Designing a minibinder against a Xanthomonadaceae antitoxin protein

The target is the antitoxin Xre/MbcA/ParS-like toxin-binding domain-containing protein from Xanthomonadaceae.

Target sequence: MTPQALERRVLALAAGIVADPEKIDAWYRSDPIAVLGGRTAQTLVAAGAGHEVVGFLLDVLRLERTS

Starting binder sequence: SKKVVEKAVEKYKPVFDEKKGKVVLEEGVKIGEEKPIDELEAFLFKEFKKLQGVPDDGKSPFMDRVLRIIAKSAAKFIKELLAQ

The predicted pose of the binder on its target:
Amino acid sequence: MTPQALERRVLALAAGIVADPEKIDAWYRSDPIAVLGGRTAQTLVAAGAGHEVVGFLLDVLRLERTS
Amino acid sequence: SKKVVEKAVEKYKPVFDEKKGKVVLEEGVKIGEEKPIDELEAFLFKEFKKLQGVPDDGKSPFMDRVLRIIAKSAAKFIKELLAQ
């Protein structure tokens, strides 16, 4: 999967958590994810670790559905 | 996420208050900036924000939502565990 395709996948999953694209974009670029080593989603995707961000978002979405 | 719940139970030792019909923590539960449905959920939300390093300033709305989802799930799990 290309980095661009992985980025699109991450952003699409994030839209299931918060609907506002500006909030998603701010998170993607700027918010460290402590459970993934304190790096941003953008940095992880650029480093070839975007699947970790996808897994994180899928876990959150699954918790939401079962809660 | 299972590890987070186990750590929260171990650290805060929540107990069910039969008189109030809800779970309380030994140190008490503080209501967050939102109007929470449940005191345990609100307590866990604030603790998870501390662990994640998310400032309590409203400037991280995506992570606020993520941590609310996790806290709600953790509160449900703890209540079910204590109801056994």
């Amino acid at each position: 999967m290309t980095p661009q395709a992985l980025e699109r996948r991450v952003l699409a999953l994030a839209a299931g958590i918060v609907a506002d694209p500006e909030k998603i974009d701010a998170w993607y670029r700027s918010d460290p994810i402590a459970v993934l080593g304190g790096r941003t989603a953008q940095t992880l995707v650029a480093a070839g670790a975007g699947h970790e961000v996808v897994g994180f978002l899928l876990d959150v979405l699954r918790l939401e559905r079962t809660s | 996420s299972k590890k987070v719940v186990e750590k929260a139970v171990e650290k805060y030792k929540p107990v069910f208050d039969e008189k109030k019909g809800k779970v309380v923590l030994e140190e008490g539960v503080k209501i967050g900036e939102e109007k929470p449905i449940d005191e345990l959920e609100a307590f866990l939300f604030k603790e998870f924000k501390k662990l994640q390093g998310v400032p309590d300033d409203g400037k991280s709305p995506f992570m606020d939502r993520v941590l609310r989802i996790i806290a709600k799930s953790a509160a449900k799990f703890i209540k079910e565990l204590l109801a056994q």

All structures and all gains or losses in binding described here are computed predictions, unconfirmed by measurement.

1. Binder R65, in helix 4, lies against target I17 and V18 and forms a salt bridge with target E64. What happens on replacing R with Y at position 65? The mutant ranks far worse than the starting design, which remains the running best. Y65 still meets I17 and V18, and it trades the salt bridge for a hydrogen bond to E64. The lost charge need not be the cause, as a bulky, rigid ring may simply fit here less well than a flexible chain.

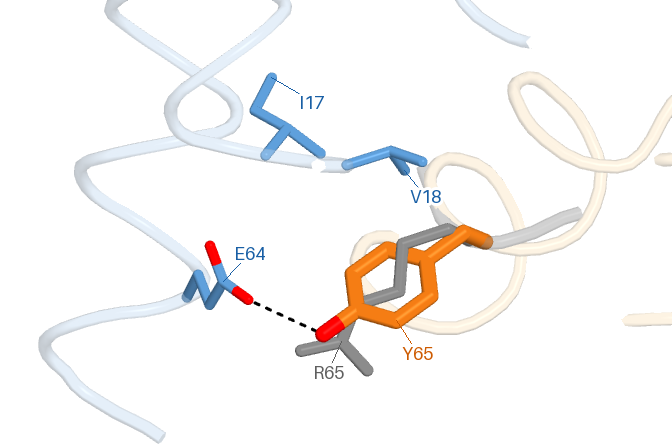
R to Y at position 65, with the old side chain in gray, the new one in orange and target I17, V18 and E64 in blue. Dashes in these pictures mark polar contacts in a single prediction; the text follows the consensus of the predictions, so the two can differ.

2. In helix 4, binder F62 sits among target A14, I17, V18, I24, W27 and L57. How does F to M at position 62 fare? It ranks worse than the running best and is dropped. M62 keeps A14, I17, V18 and W27 but no longer reaches I24 or L57, while binder V66 picks up target F56. Methionine probably fills this hydrophobic pocket less fully, at some cost in this design.

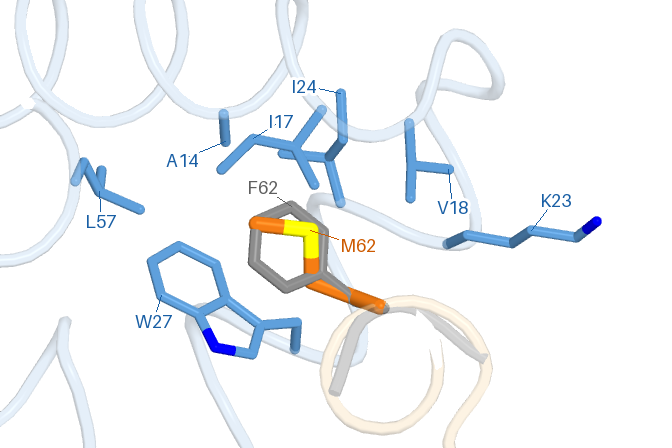
F to M at position 62, among target A14, I17, V18, I24, W27 and L57.

3. Binder S60, in the loop just before helix 4, only grazes target D31. Does S to G at position 60 matter? The mutant is expected to be a much weaker binder than the running best. G60 grazes D31 too, and binder Q52 gains a hydrogen bond to the backbone of target A34, so the contacts do not explain the drop. Glycine may loosen the entry to the helix, which serine often stabilizes.

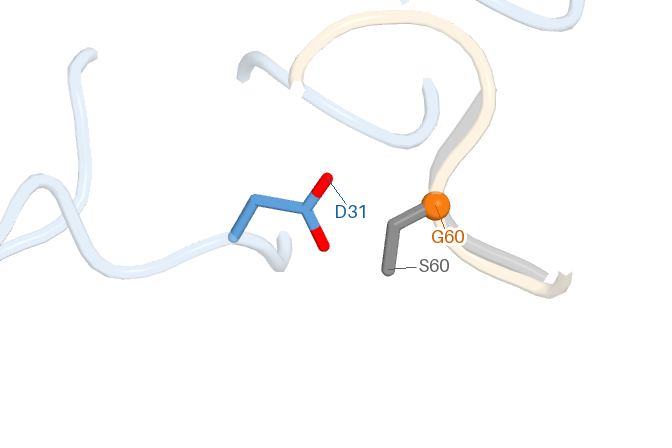
S to G at position 60, beside target D31.

4. Binder P61 begins helix 4 and rests on target K23. What comes of P to Y at position 61? This mutant ranks worse than the running best. Y61 keeps K23 and adds target V18, and binder Q52 again bonds to the backbone of target A34. Proline's compact, rigid shape at the start of the helix may be worth more than the added contacts.

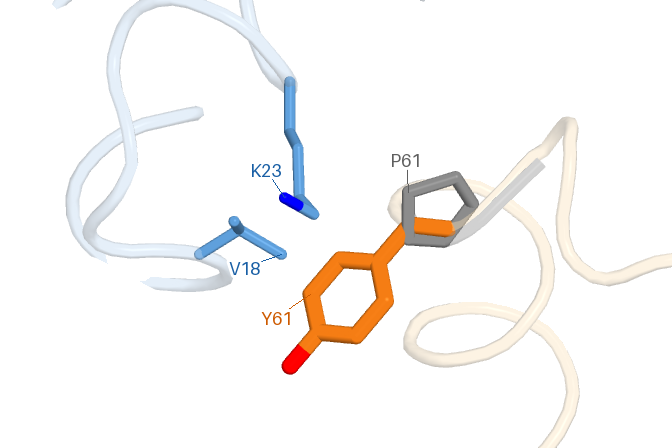
P to Y at position 61, with target V18 and K23.

5. The ring of binder F62 occupies the pocket lined by target A14, I17, V18, I24, W27 and L57. Where does F to L at position 62 rank? It ranks worse than the running best. L62 loses I17 and L57, and binder R65 loses target V18, although binder Q52 gains the hydrogen bond to the backbone of target A34. The shorter, branched side chain seems unable to span the pocket.

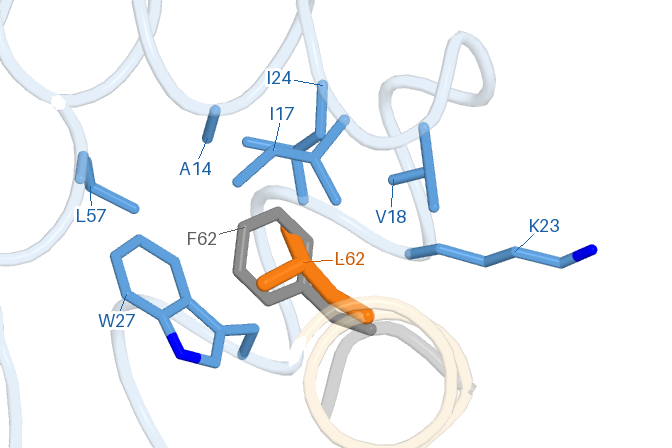
F to L at position 62, among target A14, I17, V18, I24, W27 and L57.

6. At the binder's N-terminus, S1 makes only glancing contact with target L63. What is the effect of S to H at position 1? The result is expected to be a weaker binder than the running best. H1 has no lasting contact with the target, and so small a change at the interface offers no clear explanation.

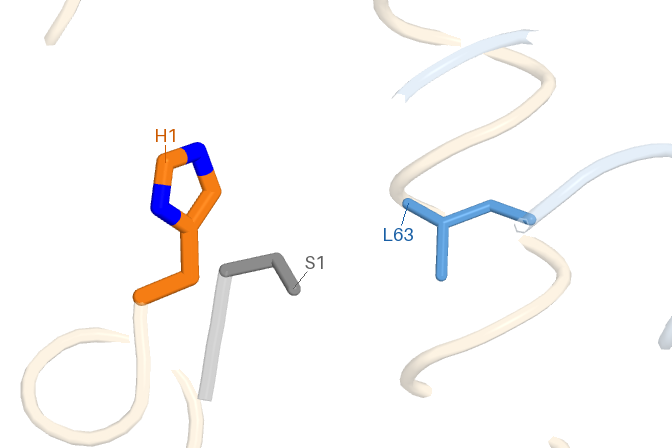
S to H at position 1, shown with target L63.

7. Binder P61 touches target K23 from the start of helix 4. How does P to W at position 61 compare with the running best? It ranks far worse. W61 still contacts K23 and finds no new partner for its large ring. Taken with the tyrosine mutant, this suggests that aromatic bulk is a poor exchange for proline's backbone constraint.

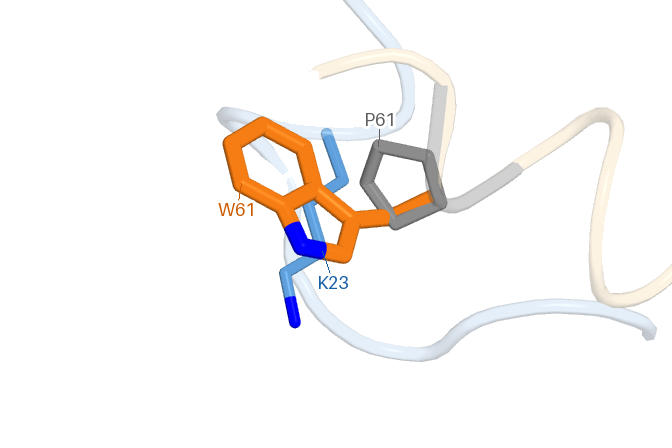
P to W at position 61, next to target K23.

8. Farther along helix 4, binder I69 presses against target V60, L63 and E64. What does I to M at position 69 do? The mutant is expected to be a far weaker binder than the running best. M69 retains V60 and E64 but loses L63, which binder I70 now touches. Both residues are hydrophobic, so the likely difference is shape, with compact, branched isoleucine fitting more snugly than flexible methionine.

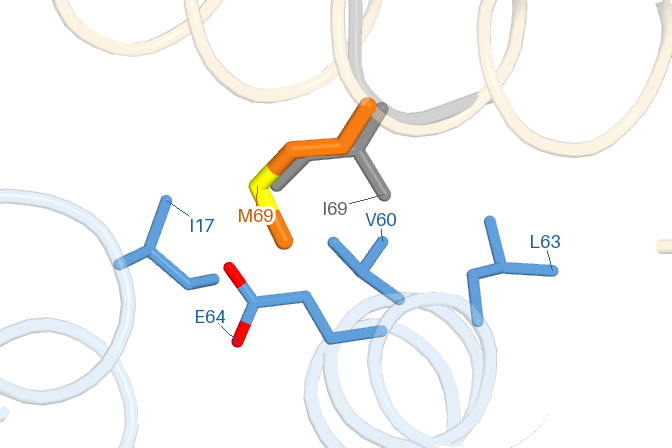
I to M at position 69, with target I17, V60, L63 and E64.

9. Binder K11, in helix 1, has no consistent contact with the target. How does K to I at position 11 turn out? It ranks worse, so the starting design is still the running best. I11 meets target V35, binder V4 meets target L63, and binder Q52 bonds to the backbone of target A34. These gains do not account for the result; lysine may suit the binder's own helix better.

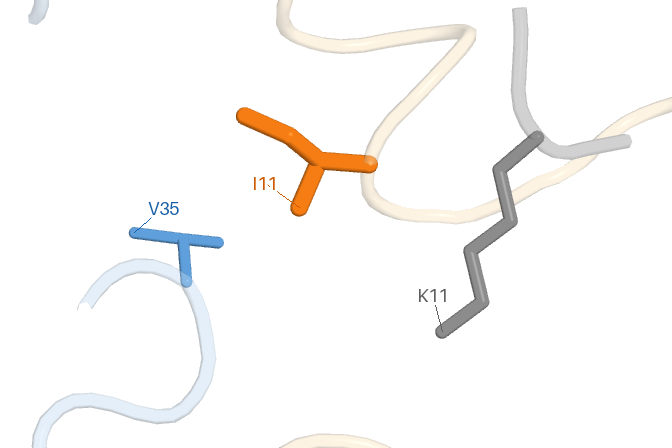
K to I at position 11, near target V35, with the old binder overlaid on the new pose.

10. In helix 2, binder G32 makes no sustained contact with the target. What follows from G to A at position 32? The mutant ranks better and becomes the running best, so later mutants carry this replacement. A32 also stays off the target. Elsewhere, binder Y12 gains target L63, and binder K76 exchanges its hydrogen bond to the backbone of target T66 for contact with target S67. Alanine favors helices more than glycine does, so it may steady the fold and help indirectly.

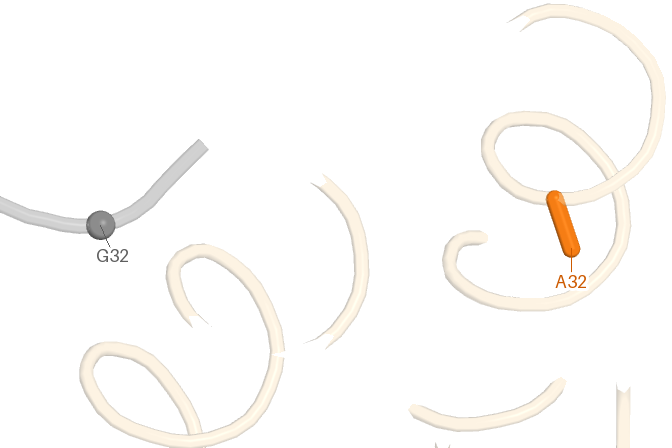
G to A at position 32, with the old binder overlaid on the new pose and no target residue near enough to draw.

11. Binder I69 lies against target V60, L63 and E64. What is predicted for I to Q at position 69? It ranks far worse than the running best. Q69 only brushes E64, and binder R65 loses target I17, although binder P14 gains target D59 and binder S73 gains target S67. A polar amide is probably ill suited to V60 and L63, and like methionine it lacks isoleucine's branching near the backbone.

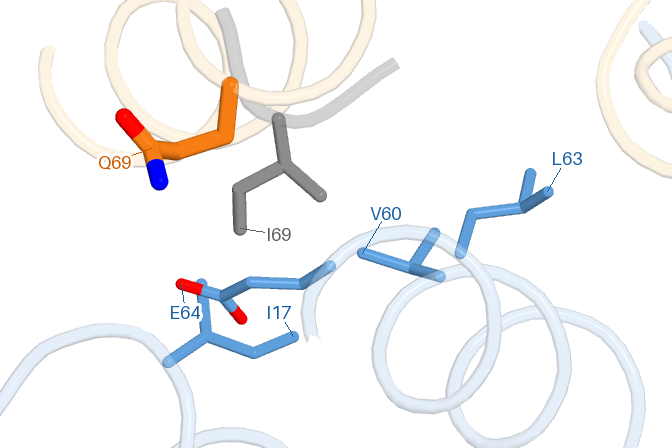
I to Q at position 69, with target I17, V60, L63 and E64.

12. With A32 in the binder, F62 still contacts target A14, I17, V18, I24, W27 and L57. How does F to M at position 62 fare in this setting? It ranks about the same as the running best and is not kept. M62 again gives up I24 and L57, so its contacts do not explain why the earlier penalty is gone. The cost of a less completely filled pocket may depend on the rest of the binder.

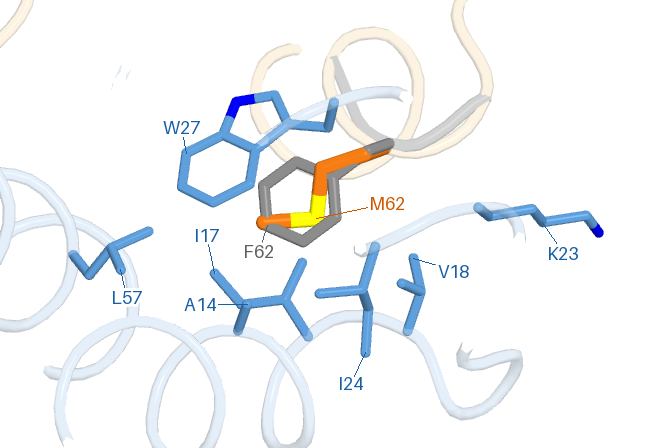
F to M at position 62, surrounded by target A14, I17, V18, I24, W27 and L57.

13. Binder R65 leans on target I17 and V18 while pairing its charge with target E64. What results from R to Q at position 65? Predicted binding is about unchanged, and the running best retains arginine. Q65 keeps I17 and V18 without the salt bridge. That pairing therefore appears dispensable here, which points to ring shape or bulk as the likelier trouble with tyrosine.

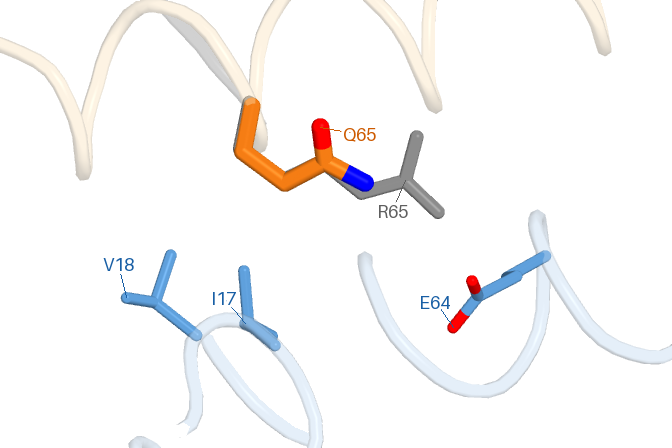
R to Q at position 65, with target I17, V18 and E64.

14. Binder V15, in helix 1, touches target L63. What happens with V to F at position 15? The mutant is expected to be a stronger binder and becomes the running best, carrying both A32 and F15 forward. F15 keeps L63 and extends to target F56, D59 and V60. Binder I70 also gains target L63, while binder K76 loses target S67. The larger ring probably covers a mostly hydrophobic surface that valine is too short to reach.

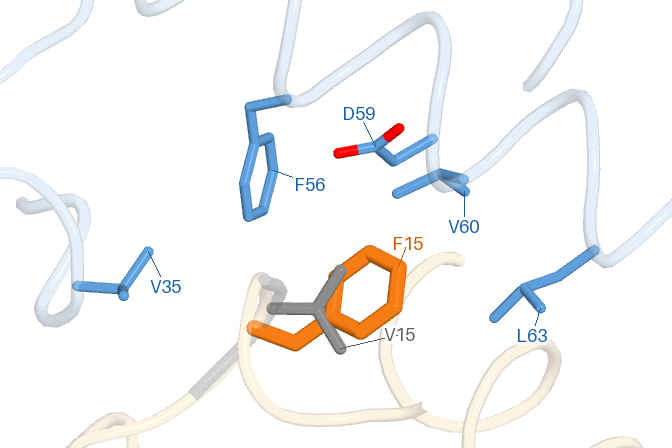
V to F at position 15, with target V35, F56, D59, V60 and L63.

15. In the running best, binder Q52 of helix 3 hydrogen bonds to the backbone of target P32 and A34 and lies against target I33 and A34. Does Q to N at position 52 change the ranking? The mutant ranks about level, and glutamine stays. N52 touches only A34 and makes neither hydrogen bond, presumably because it is shorter. The bonds to this target loop may add little, since water can satisfy the same groups.

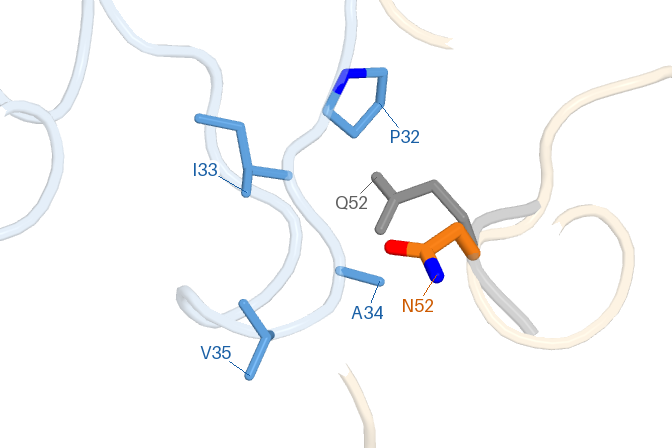
Q to N at position 52, beside target P32, I33, A34 and V35.

16. Binder Y12, in helix 1, rests on target L63. Where does Y to I at position 12 leave the design? It ranks much like the running best and is not carried forward. I12 has no persistent target contact and binder V66 loses target I17, but binder K11 gains target L63 and binder P14 gains target D59. These neighbors may make up for the missing ring.

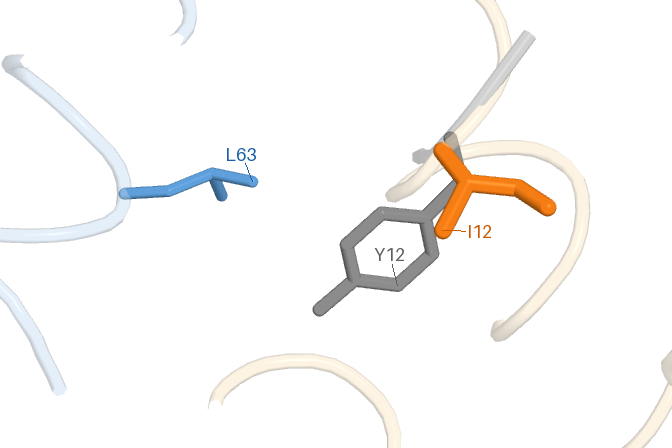
Y to I at position 12, shown with target L63.

17. In helix 4 of the running best, binder V66 contacts target I17, F56 and V60. What does V to I at position 66 bring? The mutant is expected to bind about as well, and valine is retained. I66 touches the same target residues, so the extra carbon seems to be accommodated without adding anything useful.

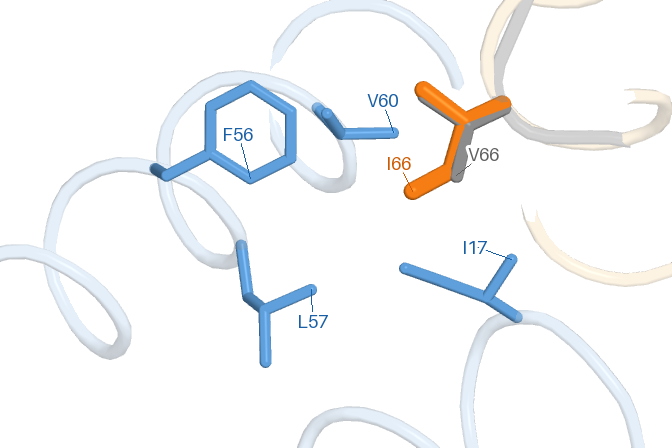
V to I at position 66, with target I17, F56, L57 and V60.

The best design overall is mutant 14, which combines G to A at position 32 with V to F at position 15. It ranks far better than the starting design, and its interface is predicted with confidence.

Final binder sequence: SKKVVEKAVEKYKPFFDEKKGKVVLEEGVKIAEEKPIDELEAFLFKEFKKLQGVPDDGKSPFMDRVLRIIAKSAAKFIKELLAQ

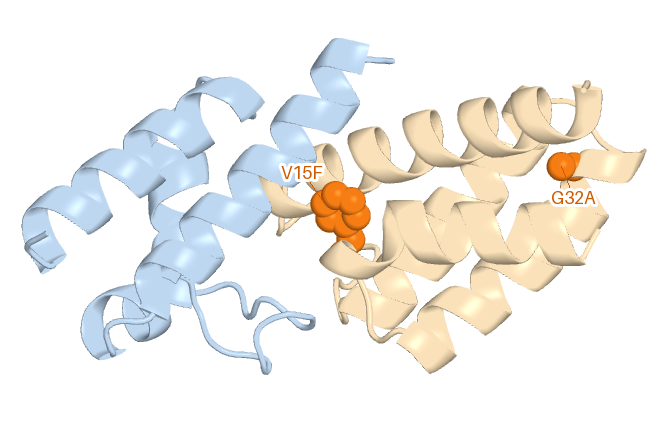
The whole final complex, with the target in pale blue, the binder in pale orange and the changed binder side chains, F15 and A32, as orange spheres.

The predictions favor a largely hydrophobic interface carried by binder helix 4 and extended by helix 1. At binder position 62, phenylalanine reaches across the pocket formed by target A14, I17, V18, I24, W27 and L57; leucine ranks worse, and methionine at best draws level. Position 69 strongly favors isoleucine over methionine or glutamine against target V60 and L63, while position 66 accepts valine or isoleucine. Position 15 favors a large hydrophobic ring that reaches target F56, D59, V60 and L63. Binder M63, I70 and S73 also touch the target, but their preferences are untested.

The polar contacts appear more forgiving. Binder position 65 takes flexible arginine or glutamine, and position 52 takes glutamine or asparagine. The predictions also favor residues likely to hold the binder in shape, namely A32 in helix 2 and S60 and P61 at the entry to helix 4. They disfavor glycine at position 60, the aromatic replacements tried at positions 61 and 65, and, for less clear reasons, histidine at position 1 and isoleucine at position 11. Extra contacts alone do not ensure a better ranking: added bulk is favored where it covers the hydrophobic surface around target F56, V60 and L63.